The target is FAD synthase from Methanomicrobia, an enzyme that makes the cofactor FAD; the chain shown may be one domain of it. The site spans neighbouring helices and strands and the loops beside them. Our binder is a nanobody, numbered sequentially along its chain rather than by an antibody scheme. Every structure and change in binding here is computed, not measured.

Target sequence: MVRVLATGTFELLHPGHLLFLEEAKRLGDELFVIIGRDVNVKKQKRTPIIPEEQRLKMVSALRMVDKAMLGSEKDMYDPLYSIKPDIVAIGYDQDFDEDKLERGLRERGFQSKVIRIKKQNSNAFCKVEEIIRLMSELKLKSGSELESEPGEE

Starting nanobody: QVQLQESGGGLVQAGGSLTLSCAVSGLISDYYDVGWFRQAPGKEREFVAAINTLTGRTYYTDSVKGRFTISRDNAKNTVFLQMNSLKPEDTAVYYCAADRFVSRGFLTREDEYAYWGQGTQVTVSS

The predicted pose of the binder on its target:
């Protein structure tokens, strides 16, 4: 039984997330997904709009995902001791050094191979930041239209 | 630290009913794998029931279908096993099992669960 691990924030699921997870599933028999914790995402980016419990629920419902859990706030390797993955799949645009990650895994007793999924979907919205930006522009346009109405703010 | 504590076992006459409870603590999510197993004297531990915490759907081993009901309280901290129409063959130590993962399907093998309670004895007399 080949166990594949994928990780991510998975805020506002889009076709790029699905392609990544589908390709990760094809690498083995069972796909495990670790969802980034709100506090950890905040340290690297901005505070997530979609809280971790909702992101977990959404990912857990995906057909290619066999098991999912929230990650650790303190030790990113802690869940791996119960998963014992054979493969760690990373997305084409995830900021990981493949060799450094593989070395870190081996230093902790894991025999996992790191595989970067290079397949991409260029035909759909595949970046959460772009989706959020466009939605913000729509809200500003709607607010401007409301404020343009006579006698209203 | 995940901890599971069963309660509600005891002695009951055939045809009677019992409700087992499993207090679940230390899980950081309302969504987790959870179910019940049992071990009769001289037998291997066997799956009894599971509940899918995403959908609320339940799954039972054939020998208990229609008699046992697994459920979870509104606070998501307690898992119940309502056992009706009990038979002497239901005599066993009952274990609650859970994991930090949430799965789309049902887990019926004991090696798929990381956390276990100490068990509670159910004895059904003729």
């Amino acid at each position: 039984m080949v166990r594949v691990l994928a990780t991510g924030t998975f805020e506002l699921l889009h076709p790029g997330h699905l392609l990544f997870l589908e390709e990760a599933k094809r690498l083995g028999d069972e796909l495990f997904v670790i969802i980034g914790r709100d506090v950890n995402v905040k340290k690297q980016k901005r505070t997530p709009i979609i809280p971790e419990e909702q992101r977990l629920k959404m990912v857990s419902a995906l057909r290619m995902v066999d098991k999912a859990m929230l990650g650790s706030e303190k030790d990113m390797y802690d869940p791996l001791y119960s998963i014992k993955p054979d493969i760690v799949a990373i997305g084409y645009d995830q900021d990981f050094d493949e060799d450094k990650l593989e070395r870190g895994l081996r230093e902790r007793g894991f025999q996992s191979k790191v595989i970067r999924i290079k397949k991409q979907n260029s035909n759909a919205f595949c970046k959460v930041e772009e989706i959020i930006r466009l939605m913000s522009e729509l809200k500003l346009k709607s607010g401007s239209e409301l404020e343009s109405e006579p006698g209203e703010e | 630290q995940v901890q599971l504590q069963e309660s509600g076992g005891g002695l009951v006459q055939a045809g009677g009913s019992l409700t087992l409870s499993c207090a679940v603590s230390g899980l950081i999510s309302d969504y987790y794998d959870v179910g019940w197993f049992r071990q009769a004297p001289g037998k291997e531990r066997e799956f009894v029931a599971a509940i899918n915490t995403l959908t609320g759907r339940t799954y039972y081993t054939d020998s208990v279908k229609g008699r046992f009901t697994i459920s979870r309280d509104n606070a998501k901290n307690t898992v119940f096993l309502q056992m009706n129409s009990l038979k002497p063959e239901d005599t066993a130590v009952y274990y609650c099992a859970a994991d930090r993962f949430v799965s789309r399907g049902f887990l019926t093998r004991e090696d798929e669960y990381a956390y276990w309670g100490q068990g509670t004895q159910v004895t059904v007399s003729s």

Each design edits the parent sequence, meaning the best nanobody so far, and is compared with it.

Does a design with V102K and R104D, both in CDR3, bind better or worse than the parent sequence? Far worse, by prediction. In the parent, Val102 packs against the target's Leu56 and shares a backbone hydrogen bond with its Ala68, while Arg104 hydrogen-bonds to the target backbone at Leu62, Arg63 and Val65. Burying lysine or losing arginine's hydrogen bonds could each be costly, but no reliable pose emerges to tell us which matters.

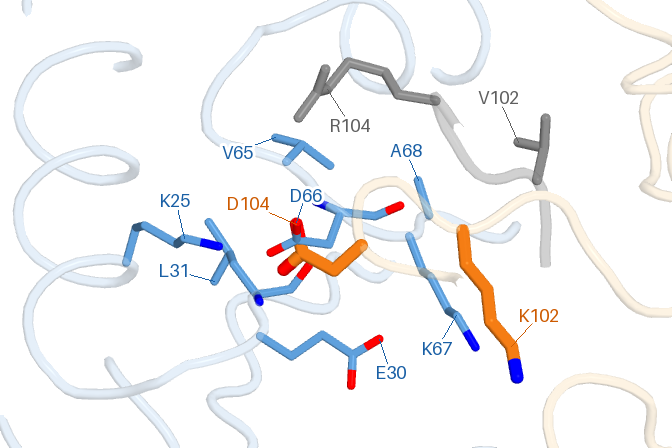
V102K and R104D are overlaid on the parent's pose near target Val65, Asp66, Lys67 and Ala68, with old side chains gray, new ones orange and target residues blue. Here and below, any dashes link polar atoms that lie close in one sampled model; some don't hold up in repeat predictions, and the text doesn't count them.

Is V102I an upgrade? No, it is predicted to be a sideways move. Isoleucine keeps the backbone bond to the target's Ala68 and rests against that residue instead of Leu56. A similar branched, nonpolar side chain seems to serve equally well, and the parent stays.

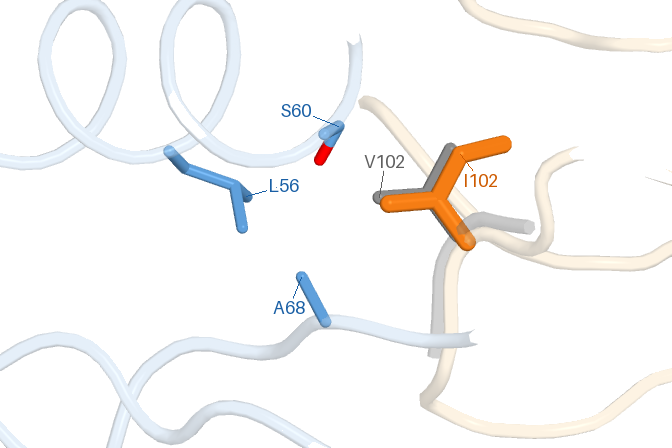
V102I is shown with target Leu56, Ser60 and Ala68.

If we introduce Y31N in CDR1 and F101I in CDR3, should we expect improvement? No, expect a steep decline. Tyr31 lies against the target's Lys57, and Phe101 nestles among its Phe32, Lys67, Ala68, Met69 and Ile83. Both edits remove an aromatic ring and may weaken packing, but the new pose is too uncertain to apportion blame.

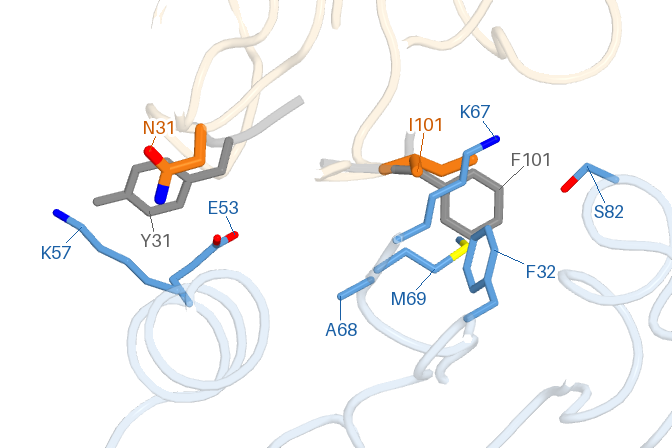
Y31N and F101I are shown with target Phe32, Lys57, Ala68 and Met69.

Would S29G in CDR1, together with V102T, raise or lower binding? Predicted binding drops sharply, with no dependable pose. Glycine cannot make Ser29's side-chain hydrogen bond to the target's Glu53, and threonine puts a hydroxyl where valine offered a methyl group. Either change could be responsible.

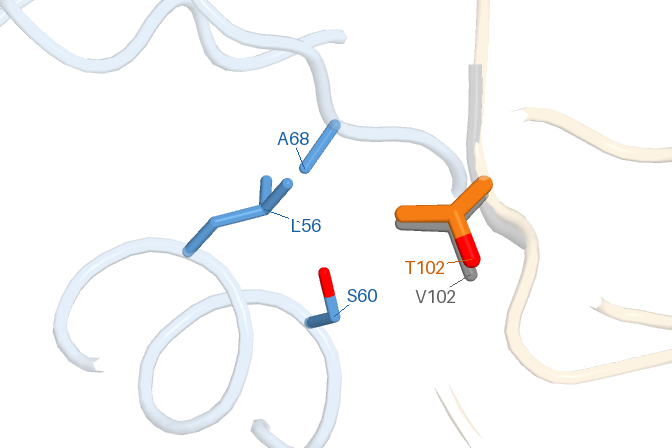
V102T is shown with target Leu56, Ser60 and Ala68.

Is V102Q an upgrade over the parent sequence? No, it is a large predicted downgrade. This edit alone leaves the binder without a convincing pose. Since isoleucine is tolerated, glutamine's longer, polar side chain probably suits the space beside the target's Leu56 and Ala68 poorly.

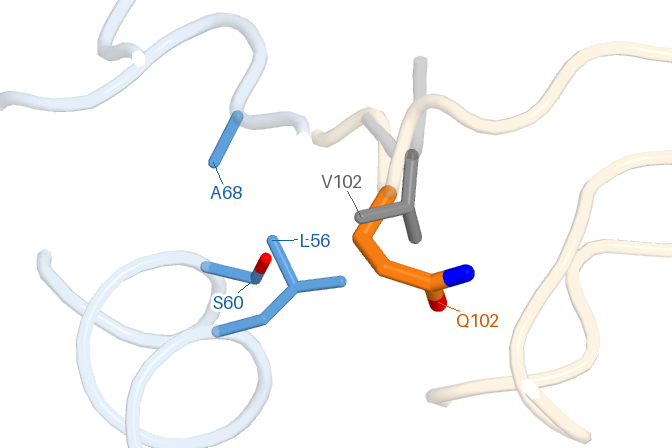
V102Q is shown with target Leu56, Ser60 and Ala68.

Should we expect T108M, in CDR3, to improve the binder? No, expect a decline. Neither threonine nor methionine steadily touches the target, yet CDR1 loses three contacts: Ile28 with the target's Leu70, Ser29 with its Glu53, and Tyr31 with its Lys57. Ser29 now meets Leu70 and the binder's Glu112 pairs with target Lys67, apparently without making up the loss. The effect seems indirect.

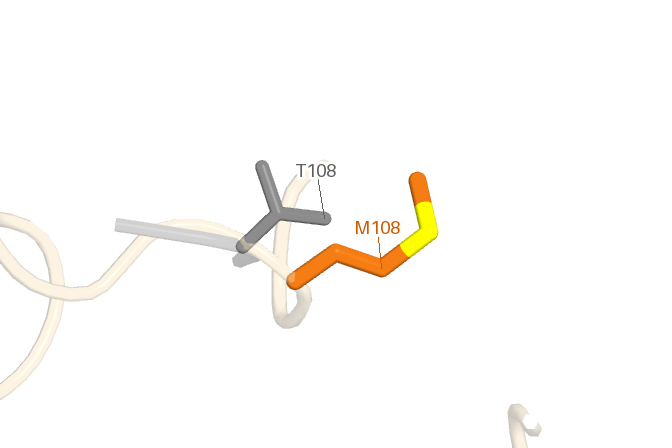
T108M is shown, with no target residue near enough to draw.

Does a design with V102Y and E112W, both in CDR3, bind better or worse? Far worse, the prediction says, and it finds no settled pose. Tyrosine may be too bulky for Val102's place beside the target's Leu56. Tryptophan also replaces an acid that only grazes the target's Lys67, and the two effects cannot be separated.

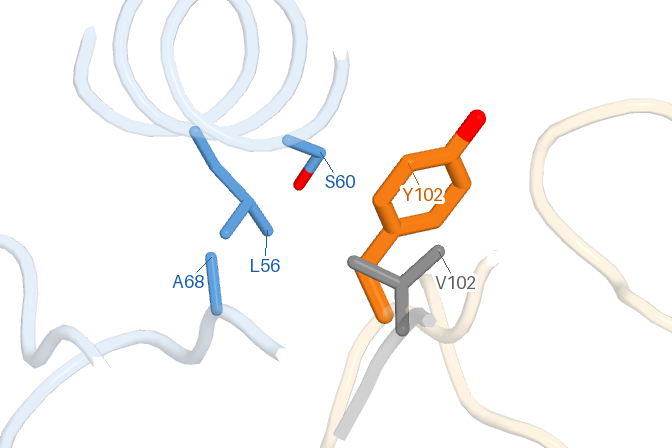
V102Y is shown with target Leu56, Ser60 and Ala68.

Is V34T in CDR1, combined with L107E in CDR3, an upgrade? Yes, a large predicted one, and this design becomes the parent sequence. Position 34 makes no steady contact either way. Leu107 merely packed against the target's Lys67, whereas Glu107 forms a salt bridge with it, despite lying near the target's like-charged Glu30. The binder's Asp33 also pairs with Lys67, and its Arg109 with Glu30. Better charge matching plausibly explains the gain, though neither edit is tried alone.

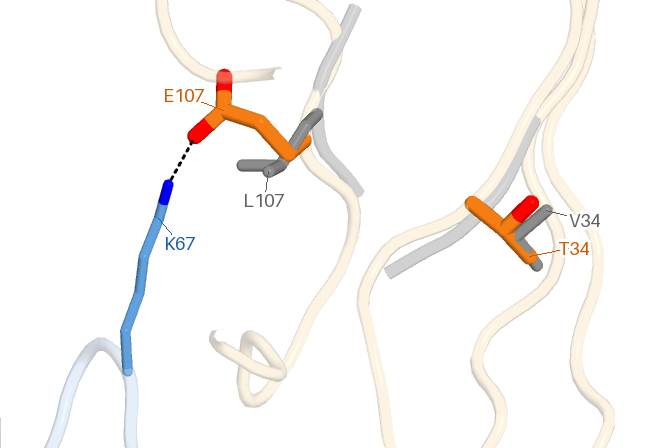
V34T and L107E are shown with target Lys67.

If we introduce Y31R and V102G, should we expect improvement? No, expect a severe decline, with no trustworthy pose. Tyr31 now packs against the target's Leu56 and Lys57, and arginine would bring a positive charge near that lysine. Glycine may loosen the backbone through which Val102 bonds to the target's Ala68.

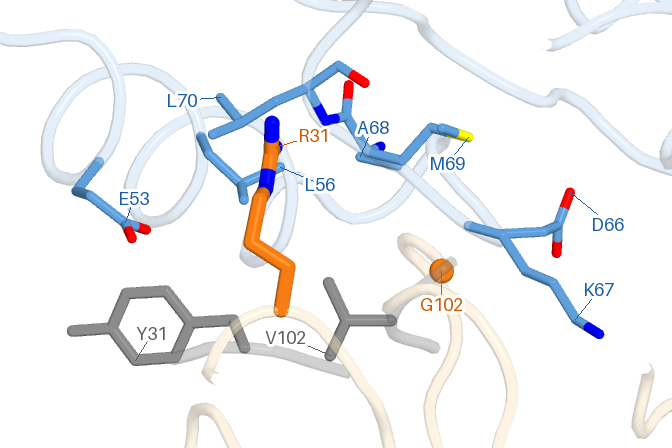
Y31R and V102G are overlaid on the parent's pose near target Glu53, Leu56 and Ala68.

Would D33R in CDR1 and L54N in CDR2 strengthen or weaken binding? They are predicted to weaken it greatly. Arginine reverses the charge that pairs with the target's Lys67, while asparagine replaces a nonpolar side chain resting on its Lys57 and Ser60. Both are plausible causes, and the pose is too doubtful to choose between them.

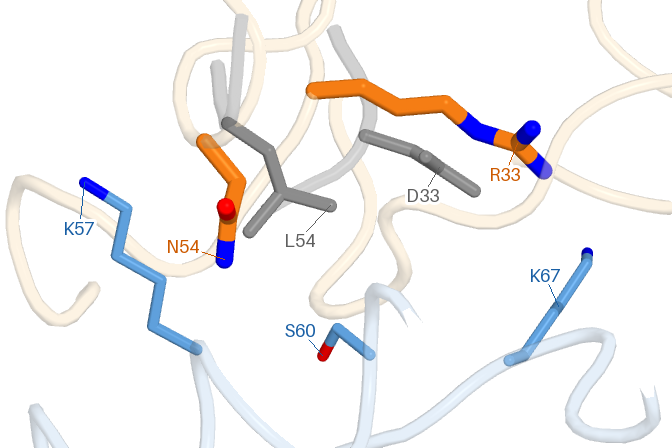
D33R and L54N are overlaid on the parent's pose near target Lys57, Ser60 and Lys67.

Is F101L an upgrade? Yes, it is a predicted upgrade, and it joins the parent sequence. Leucine touches the same target residues as phenylalanine: Phe32, Lys67, Ala68, Met69 and Ile83. This largely hydrophobic patch evidently needs no aromatic ring. Leucine may fit more comfortably, but the contacts do not explain the gain.

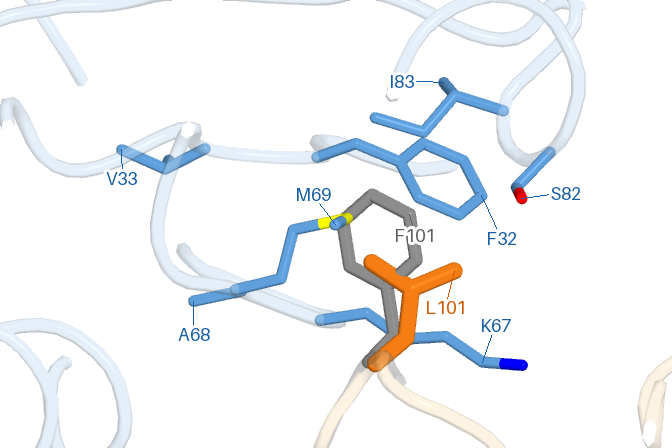
F101L is shown with target Phe32, Lys67, Ala68, Met69 and Ile83.

Should we expect S29D and L54M to improve the binder? No, expect a large decline and no well-defined pose. Aspartate puts a negative charge where Ser29 hydrogen-bonds to the target's acidic Glu53, which could cause repulsion. Methionine stays nonpolar but may sit differently from leucine against the target's Lys57 and Ser60.

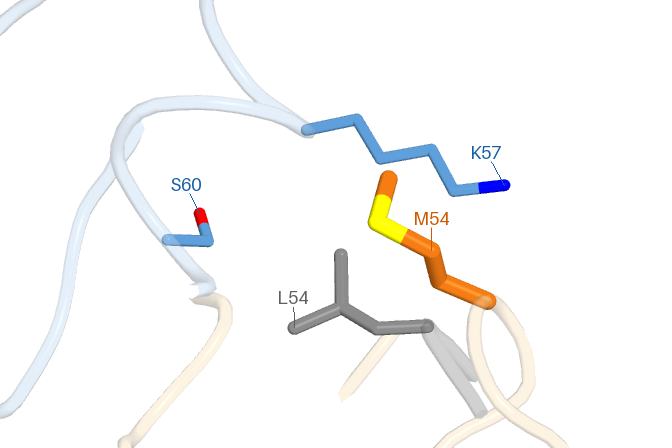
L54M is overlaid on the parent's pose near target Lys57 and Ser60.

Does a design with T55N in CDR2 and D111S in CDR3 bind better or worse? Better; predicted binding improves, and both edits are carried forward. Neither position holds a steady target contact, before or after. The binder's Glu107 adds packing against the target's Lys67, while its Arg109 moves near the target's like-charged Arg3. These shifts leave the gain largely unexplained.

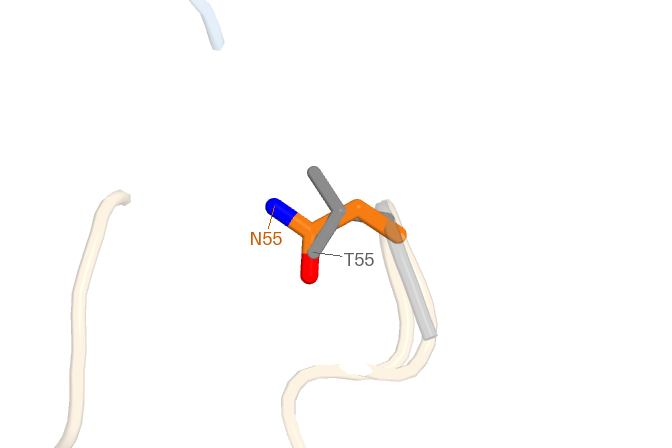
T55N is shown, with no target residue close enough to draw.

Is R100N with E112P, both in CDR3, an upgrade? No, it is a major predicted downgrade. Arg100 packs on the target's Met69, forms a salt bridge with its Asp78 and hydrogen-bonds to its Ser82; the shorter asparagine only brushes Ala68 and Met69. Proline exchanges Glu112's salt bridges to the target's Arg3 and Lys67 for simple packing on Lys67, and the binder's Asp33 loses its bridge too. The lost charge pairs probably account for much of the drop.

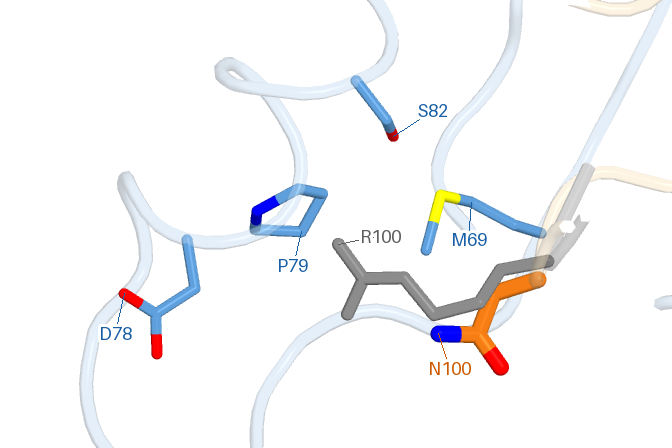
R100N is shown with target Met69, Asp78, Pro79 and Ser82.

If we introduce Y31D, should we expect improvement? No, expect a decline. Aspartate gains a salt bridge to the target's Lys57, but gives up tyrosine's packing on Leu56 and Lys57 and sits near the target's negative Glu53. The binder's Arg100 also loses its links to target Asp78 and Ser82. One new salt bridge apparently cannot cover these costs.

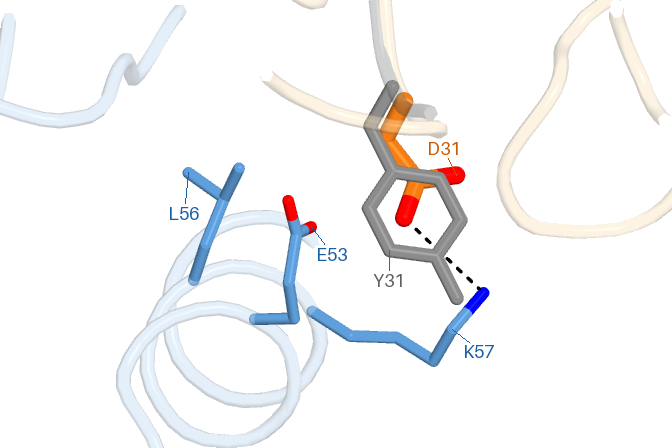
Y31D is shown with target Glu53, Leu56 and Lys57.

Would R100Y raise or lower binding? Predicted binding falls a long way. Tyrosine keeps the packing against the target's Met69 but loses the salt bridge to Asp78 and the hydrogen bond to Ser82. With no second edit involved, this suggests that arginine's charged tip matters and packing alone is insufficient.

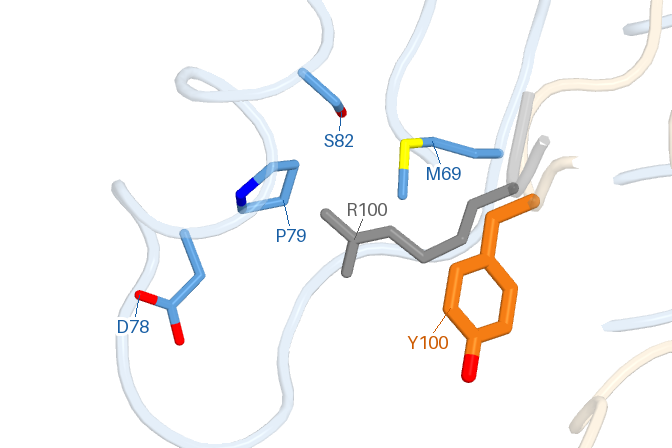
R100Y is shown with target Met69, Asp78, Pro79 and Ser82.

The best design overall carries V34T, T55N, F101L, L107E and D111S. It is predicted to bind far better than the starting nanobody, through a confidently modelled interface.

Final nanobody: QVQLQESGGGLVQAGGSLTLSCAVSGLISDYYDTGWFRQAPGKEREFVAAINTLNGRTYYTDSVKGRFTISRDNAKNTVFLQMNSLKPEDTAVYYCAADRLVSRGFETRESEYAYWGQGTQVTVSS

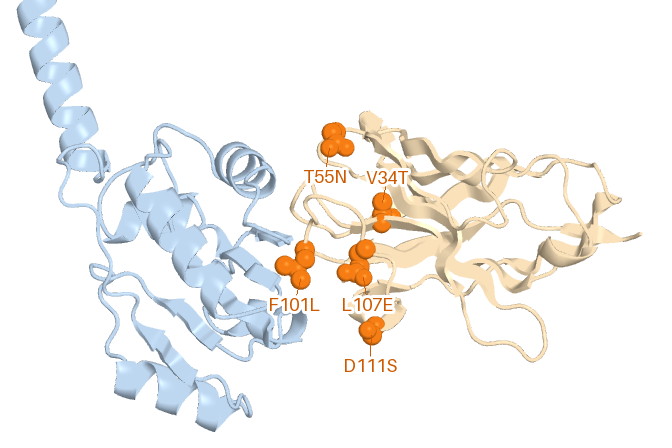
The final complex shows the target in pale blue and the binder in pale orange, with side chains that differ from the start as orange spheres.

For this target, the predictions favor a CDR3 that combines nonpolar packing with matched charges. Binder position 100 suits arginine, reaching the target's Asp78 and Ser82; 101 suits leucine, in the patch around target Phe32, Met69 and Ile83; and 102 suits valine or isoleucine, with its backbone bonded to target Ala68. The target's Lys67 is well served by acids at binder positions 33, 107 and 112. The binder's Tyr31 is worth keeping for its packing, as are Ser29, Leu54 and Arg104, although those three are only changed alongside other edits.

The predictions argue against polar or much bulkier side chains at binder position 102, removing the charge at 100, and trading the ring at 31 for an acid. They also counsel care away from the contact surface, where edits can shift predicted binding in either direction.